The target is an MSMEG_0570 family protein from Actinomycetes.

Target sequence: MPEMTFVVRWPDGATQNCYSPSLVMHDHLRAGDDYSVADFCQRCTTALREAAERVRAKYGFACTSAAATIDEITGTAQRFESDARVHIVDMYPPLPATPNSQAAS

Starting binder sequence: SREEQDRREREARHRFMPELRRRMREYLRREGSLDERAFKRIADELLEEMRPEFERAGIDIEEYRRFLHRHAPDILFNFLANQ

Modelled complex:
């Protein structure tokens, strides 16, 4: 199951590396975008719960990394106002460049 | 500028991750197995080698080290599952 990392910049300028056991973060965040702290937390919590469910469905065990990432993000977010801005510095690996893949096989 | 700094940061991380995986693969080929302790040693060594590049990019190396160590079990599991 492909994993990913994403890097965010908090309102105080500090960057944080985040881990997801699934590429599902791409369904919820875009590199280069800004989100309010509240919106960022909601998007991450939703995405990481989905990622953990995919791990459980496929492998039959609880994903501790997804829960850890949620805890890290929500813990850090407590230091900032809900309408402060979070910037997505990087999401790796990126999605394929073509939204409609020509190589269907 | 901030965009330039972000680009340097992405470039450094994007260079780090493939090289880490290459060293993990070489270790696995050489030793026959790769456990969490060996993963952390490989990651720490590469971080030290790339310290000048990371410092130029403004990356908090200790935070990145803690991140790699914290998620080592899942990173390692994912790597081994895809061999």
């Amino acid at each position: 199951m492909p994993e990913m990392t994403f890097v965010v910049r908090w309102p105080d300028g500090a960057t944080q590396n985040c881990y997801s056991p699934s590429l599902v973060m791409h369904d919820h965040l875009r590199a280069g975008d800004d989100y309010s702290v509240a919106d960022f937390c909601q998007r991450c919590t939703t995405a990481l719960r989905e990622a953990a469910e995919r791990v459980r469905a496929k492998y039959g065990f609880a994903c501790t990394s997804a829960a850890a990432t949620i805890d890290e993000i929500t813990g850090t977010a407590q230091r900032f106002e809900s309408d402060a801005r979070v910037h997505i510095v990087d999401m790796y690996p990126p999605l394929p460049a073509t939204p409609n893949s020509q190589a269907a096989s | 500028s901030r965009e330039e700094q972000d680009r340097r940061e992405r470039e450094a991380r994007h260079r780090f991750m493939p090289e880490l995986r290459r060293r993990m693969r070489e270790y696995l080929r050489r030793e026959g197995s790769l456990d969490e302790r060996a993963f952390k040693r490989i990651a720490d060594e590469l971080l030290e080698e790339m310290r000048p590049e990371f410092e130029r990019a403004g990356i908090d190396i200790e935070e990145y080290r803690r991140f790699l160590h914290r998620h080592a079990p899942d990173i390692l599991f994912n790597f081994l599952a895809n061999q």

All structures and outcomes here come from computational predictions, and none has been measured.

Trial 1 makes F77I and N78D in helix 3 of the starting binder, our first template. Predicted affinity is lower. F77 lies against target Y59 and F61, while N78 touches target E3 and hydrogen-bonds to the backbone of M1. The variant docks differently, with I77 finding no lasting partner and D78 resting on target F61. We cannot separate the effects of the two mutations, and neither is kept.

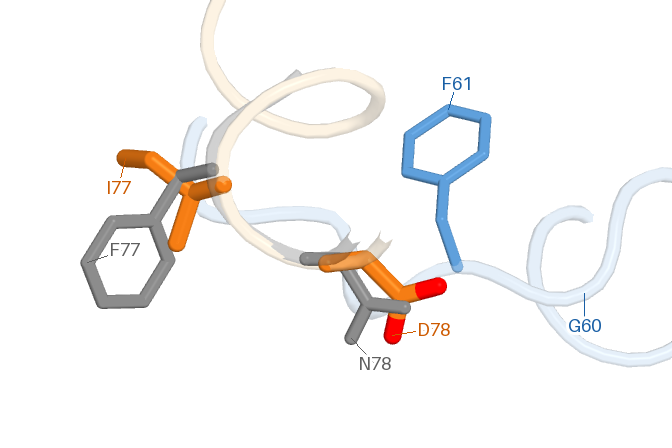
F77I and N78D near target G60 and F61, with the old binder laid onto the new pose; old side chains are gray, new ones orange and target residues blue. In every panel, a dashed line is a polar contact in that particular model; the text follows the consensus of the predictions, so the two can differ.

Trial 2, F67Q, is predicted to weaken binding greatly. In the template, this helix 3 phenylalanine covers T5, N17, C18 and Y19 on the target's strands. With glutamine, the binder cannot be placed reliably, so there are no new contacts to interpret. A flexible, polar amide is probably a poor substitute for a broad ring on this surface.

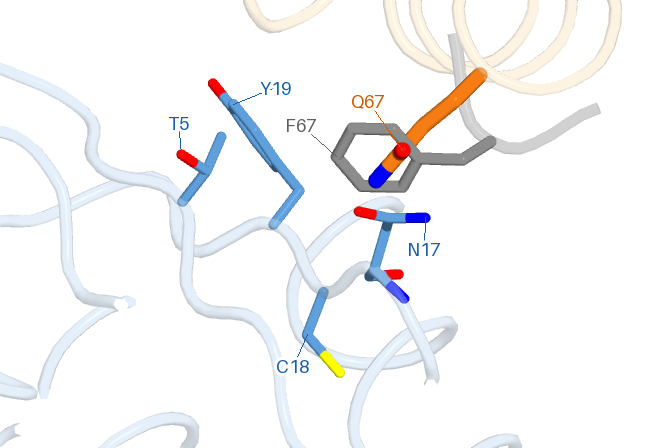
F67Q with target T5, N17, C18 and Y19.

Trial 3 pairs R10Y with R13E in helix 1, and the modelled interaction gets weaker. Binder R10 contacts target V89 and D90 and hydrogen-bonds to the V89 backbone, while R13 lies on target V7 and hydrogen-bonds to N17. The variant takes another pose, where Y10 has no consistent contact and E13 forms a salt bridge with target K58. Losing both positive charges near the target's acidic D90 may disfavor the original arrangement.

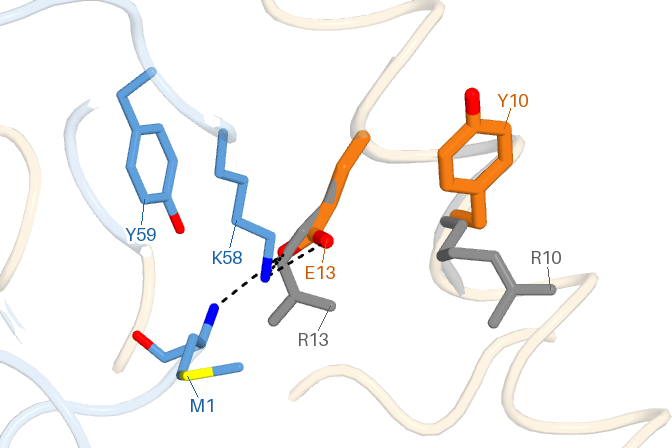
R10Y and R13E with target M1, K58 and Y59, the old binder laid onto the new pose.

Trial 4 introduces D74A in helix 3. Predicted affinity is higher. The aspartate touches target Y19 and S65 and hydrogen-bonds to S65, whereas alanine keeps only the Y19 contact. A hydrogen bond is not always a net gain: stripping water from a carboxylate beside an aromatic ring may cost more than the bond returns. D74A enters the template.

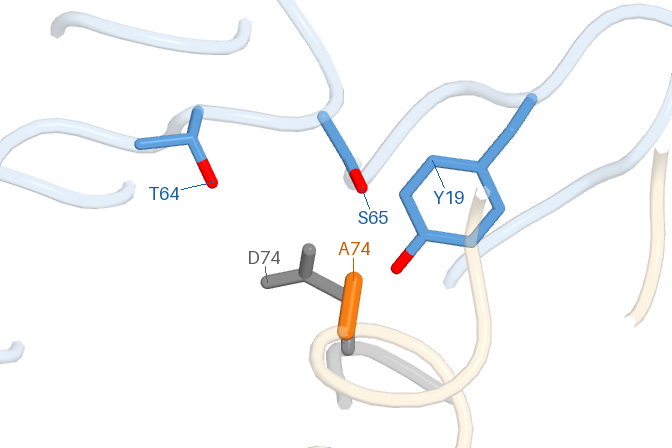
D74A beside target Y19, T64 and S65.

Trial 5 changes the same position again, A74W, and is predicted to weaken binding. Where alanine meets only target Y19, tryptophan hydrogen-bonds to it and also reaches P21, V55, Y59, F61, C63 and S65. Binder N78 trades its packing against target E3 for a hydrogen bond. The added contacts do not explain the decline, although so large a ring might crowd the site. Alanine stays.

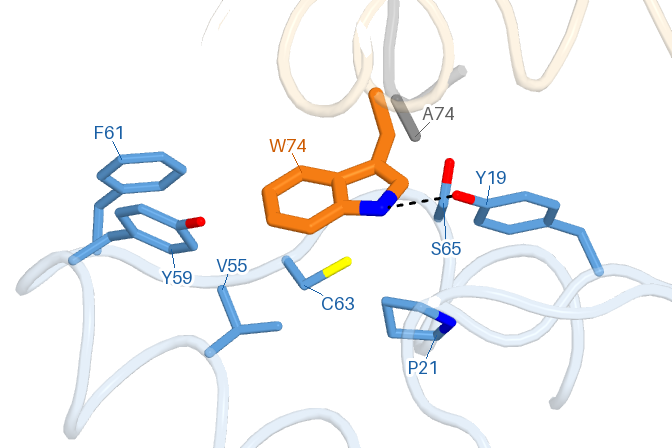
A74W among target Y19, P21, V55, Y59, F61, C63 and S65.

In trial 6, F77R, the modelled interaction gets weaker. Phenylalanine touches both Y59 and F61 of the target, but arginine retains only F61. This aromatic pair seems to suit a nonpolar ring better than a charged side chain.

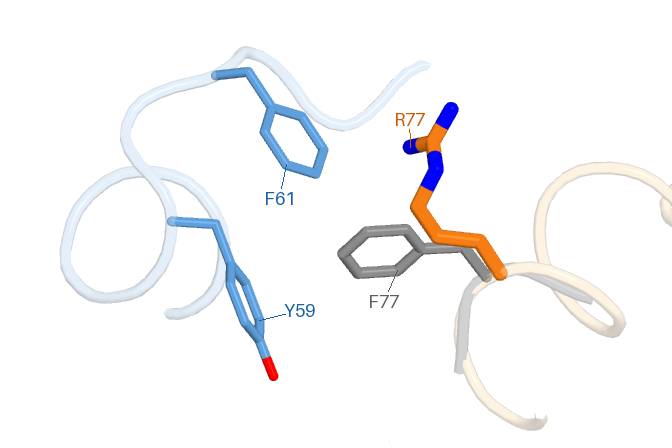
F77R with target Y59 and F61.

Trial 7 makes I75M in helix 3, which is predicted to strengthen binding. Both side chains rest against target Y19, so no new partner accounts for the gain. Perhaps unbranched, flexible methionine fits the ring more comfortably than isoleucine, which branches close to the backbone. The template now carries D74A and I75M.

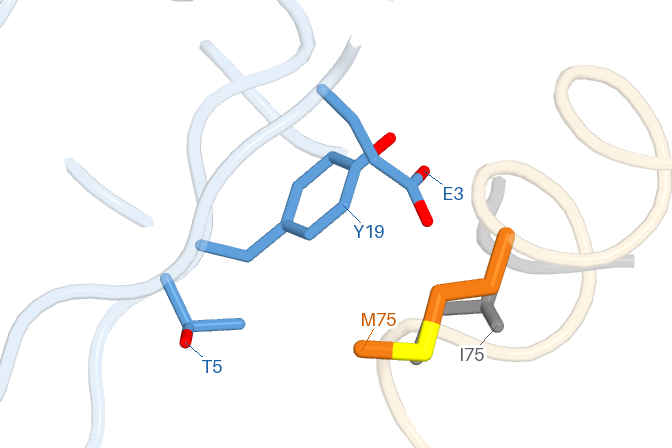
I75M near target E3, T5 and Y19.

Trial 8 combines R13L and M75V, and predicted affinity is much lower. L13 loses the arginine's hydrogen bond to target N17 and only grazes V7. V75 just brushes target E3 and Y19, where methionine sits against Y19. Binder H14 also stops packing against target D90, and binder F77 against target Y59. Shortening side chains on both helices plausibly loosens the interface, though each mutation's share is unknown.

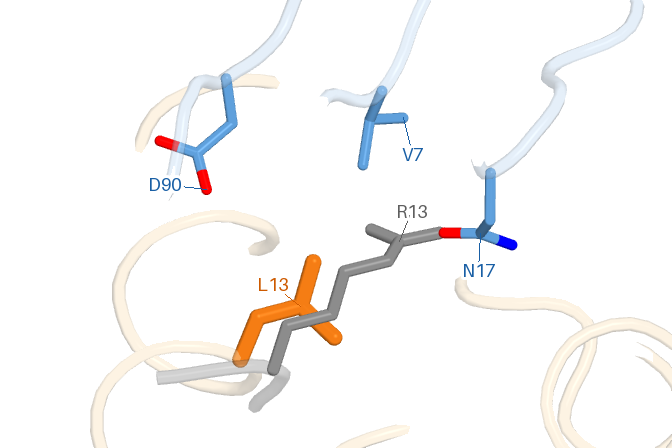
R13L with target V7, N17 and D90.

With F67N in trial 9, the modelled interaction gets far weaker. Asparagine touches target N17 and hydrogen-bonds to its backbone, and binder E63 gains a contact with that residue too. However, the ring's contacts with target T5, C18 and Y19 disappear, and the new polar bond apparently cannot replace them.

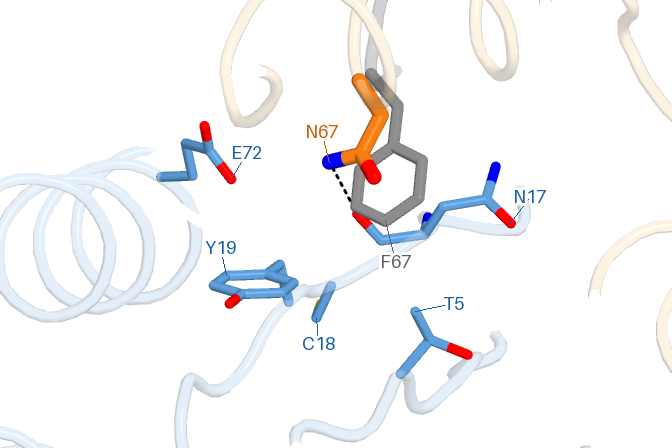
F67N with target T5, N17, C18, Y19 and E72.

Trial 10 tests F67V. Predicted affinity is again far lower. Of the phenylalanine's target partners, valine reaches only N17. Since valine is nonpolar, hydrophobicity alone appears insufficient here, and size and shape probably matter too.

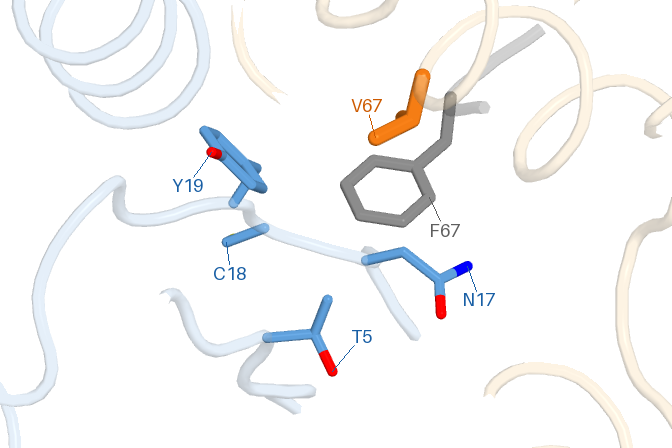
F67V facing target T5, N17, C18 and Y19.

Trial 11, R70M in helix 3, leaves predicted affinity about the same. Methionine still lies against target E72 but cannot form the arginine's salt bridge. That bridge may add little, as often happens when water competes for both charges. The template keeps R70.

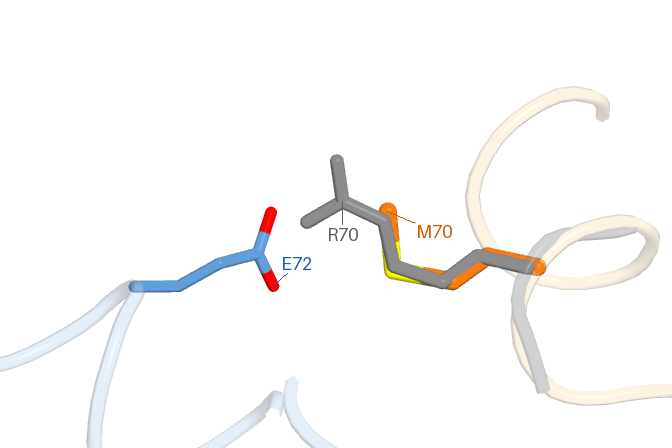
R70M beside target E72.

Trial 12 makes F67Y, and the modelled interaction hardly changes. Tyrosine preserves the contacts with target T5, N17, C18 and Y19 and adds a hydrogen bond to T5, while binder E63 comes to touch target N17. Set beside glutamine, asparagine and valine, this suggests that the aromatic ring is what counts. With no clear gain from the hydroxyl, F67 remains.

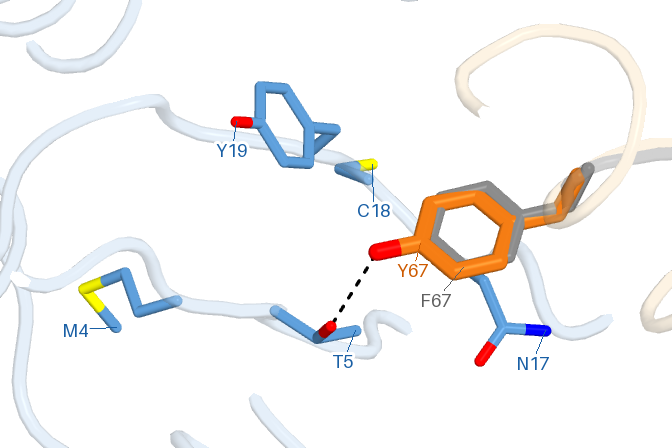
F67Y with target M4, T5, N17, C18 and Y19.

Trial 13 introduces H71F in helix 3, with little effect on predicted binding. Histidine contacts target Y19 and S65 and hydrogen-bonds to S65. Phenylalanine gives up that bond but extends the packing to target A68 and E72, and binder R10 gains a hydrogen bond to the target's V89 backbone. These changes may roughly cancel, and H71 is retained.

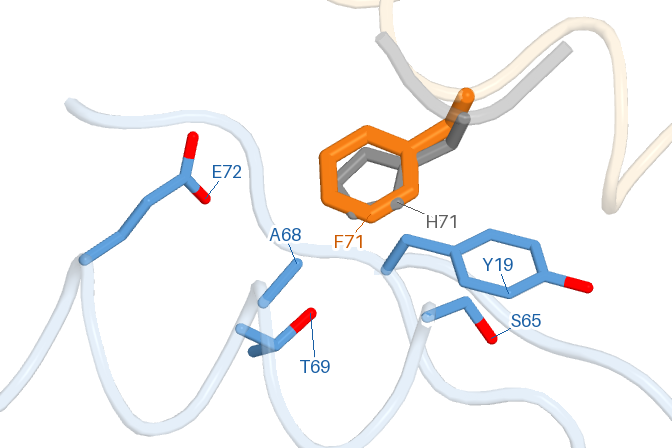
H71F among target Y19, S65, A68, T69 and E72.

Trial 14 pairs E9I in helix 1 with I61P in helix 3. The modelled interaction gets stronger. Binder E9 only skims target T15 and V89, whereas I9 settles against V7 and V89, a sensible match of nonpolar side chains. Binder Q5 gains a hydrogen bond to target R9, and binder R13 shifts its hydrogen bonding from target N17 to the side chain and backbone of T5. Binder E63 also loses its bond to target N17.

Binder position 61 makes no persistent target contact as either residue. This makes I9 the easier explanation, but proline restricts the backbone and could act indirectly, so neither can be credited alone. Both join the template.

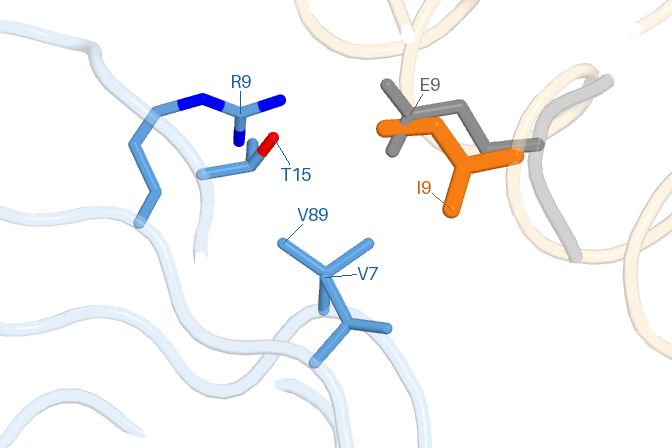
E9I with target V7, R9, T15 and V89.

In trial 15, Y64F in helix 3, predicted affinity is essentially unchanged. Either ring lies against target N17, suggesting that the hydroxyl is dispensable. Elsewhere in the binder, R13 regains its hydrogen bond to target N17, I9 loses contact with target V7, and N82 loses a hydrogen bond to the target's M1 backbone. Y64 stays.

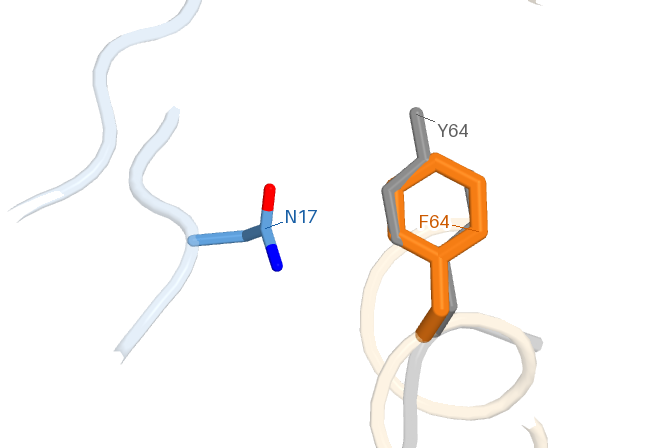
Y64F beside target N17.

Trial 16 combines R10M with N82M, near the end of helix 3. The modelled interaction is about as strong as before. The old side chains hydrogen-bond to the target backbone at V89 and M1, respectively. Without those bonds, M10 still touches target D90 and M82 meets target P2. Binder Q5 also loses its bond to target R9. The bonds may contribute little, or the mutations may offset each other. Neither is carried forward.

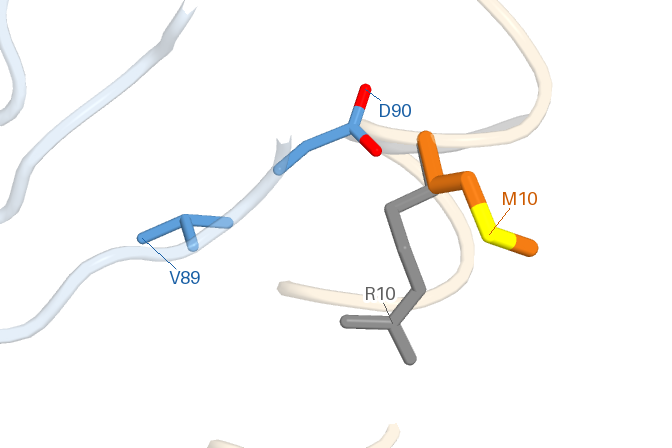
R10M with target V89 and D90.

The best design overall is the template from trial 14, carrying E9I, I61P, D74A and I75M. Its predicted affinity is much higher than that of the starting binder, and its interface is modelled with confidence.

Final binder sequence: SREEQDRRIREARHRFMPELRRRMREYLRREGSLDERAFKRIADELLEEMRPEFERAGIDPEEYRRFLHRHAPAMLFNFLANQ

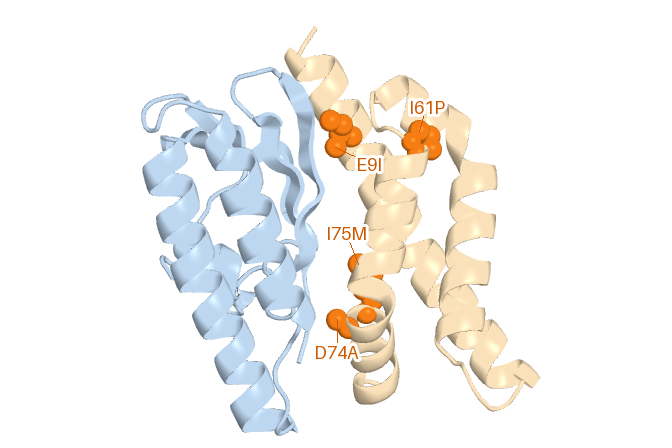
The whole final complex, with the target pale blue, the binder pale orange and side chains that differ from the start as orange spheres.

Against this target, the predictions favor close nonpolar packing from binder helix 3. The clearest preference is an aromatic ring at 67, phenylalanine or tyrosine, spanning target T5, N17, C18 and Y19. Beside target Y19, they favor small alanine at 74 and flexible methionine at 75, with phenylalanine at 77 against target Y59 and F61. Binder positions 64, 70 and 71 tolerate the nonpolar replacements tried.

On helix 1, the favored design places I9 against target V7 and V89, though I9 is tested only alongside P61. It keeps R13, which in the final model hydrogen-bonds to target T5 and forms a salt bridge with D90. Support for this arginine also comes only from paired mutations.

The predictions argue most strongly against smaller, nonaromatic residues at binder position 67 and against shortening 13 and 75 together. They also disfavor aspartate or bulky tryptophan at 74 and loss of the ring at 77. An extra hydrogen bond or contact does not by itself raise predicted affinity, which seems to depend more on how well each side chain fits its site.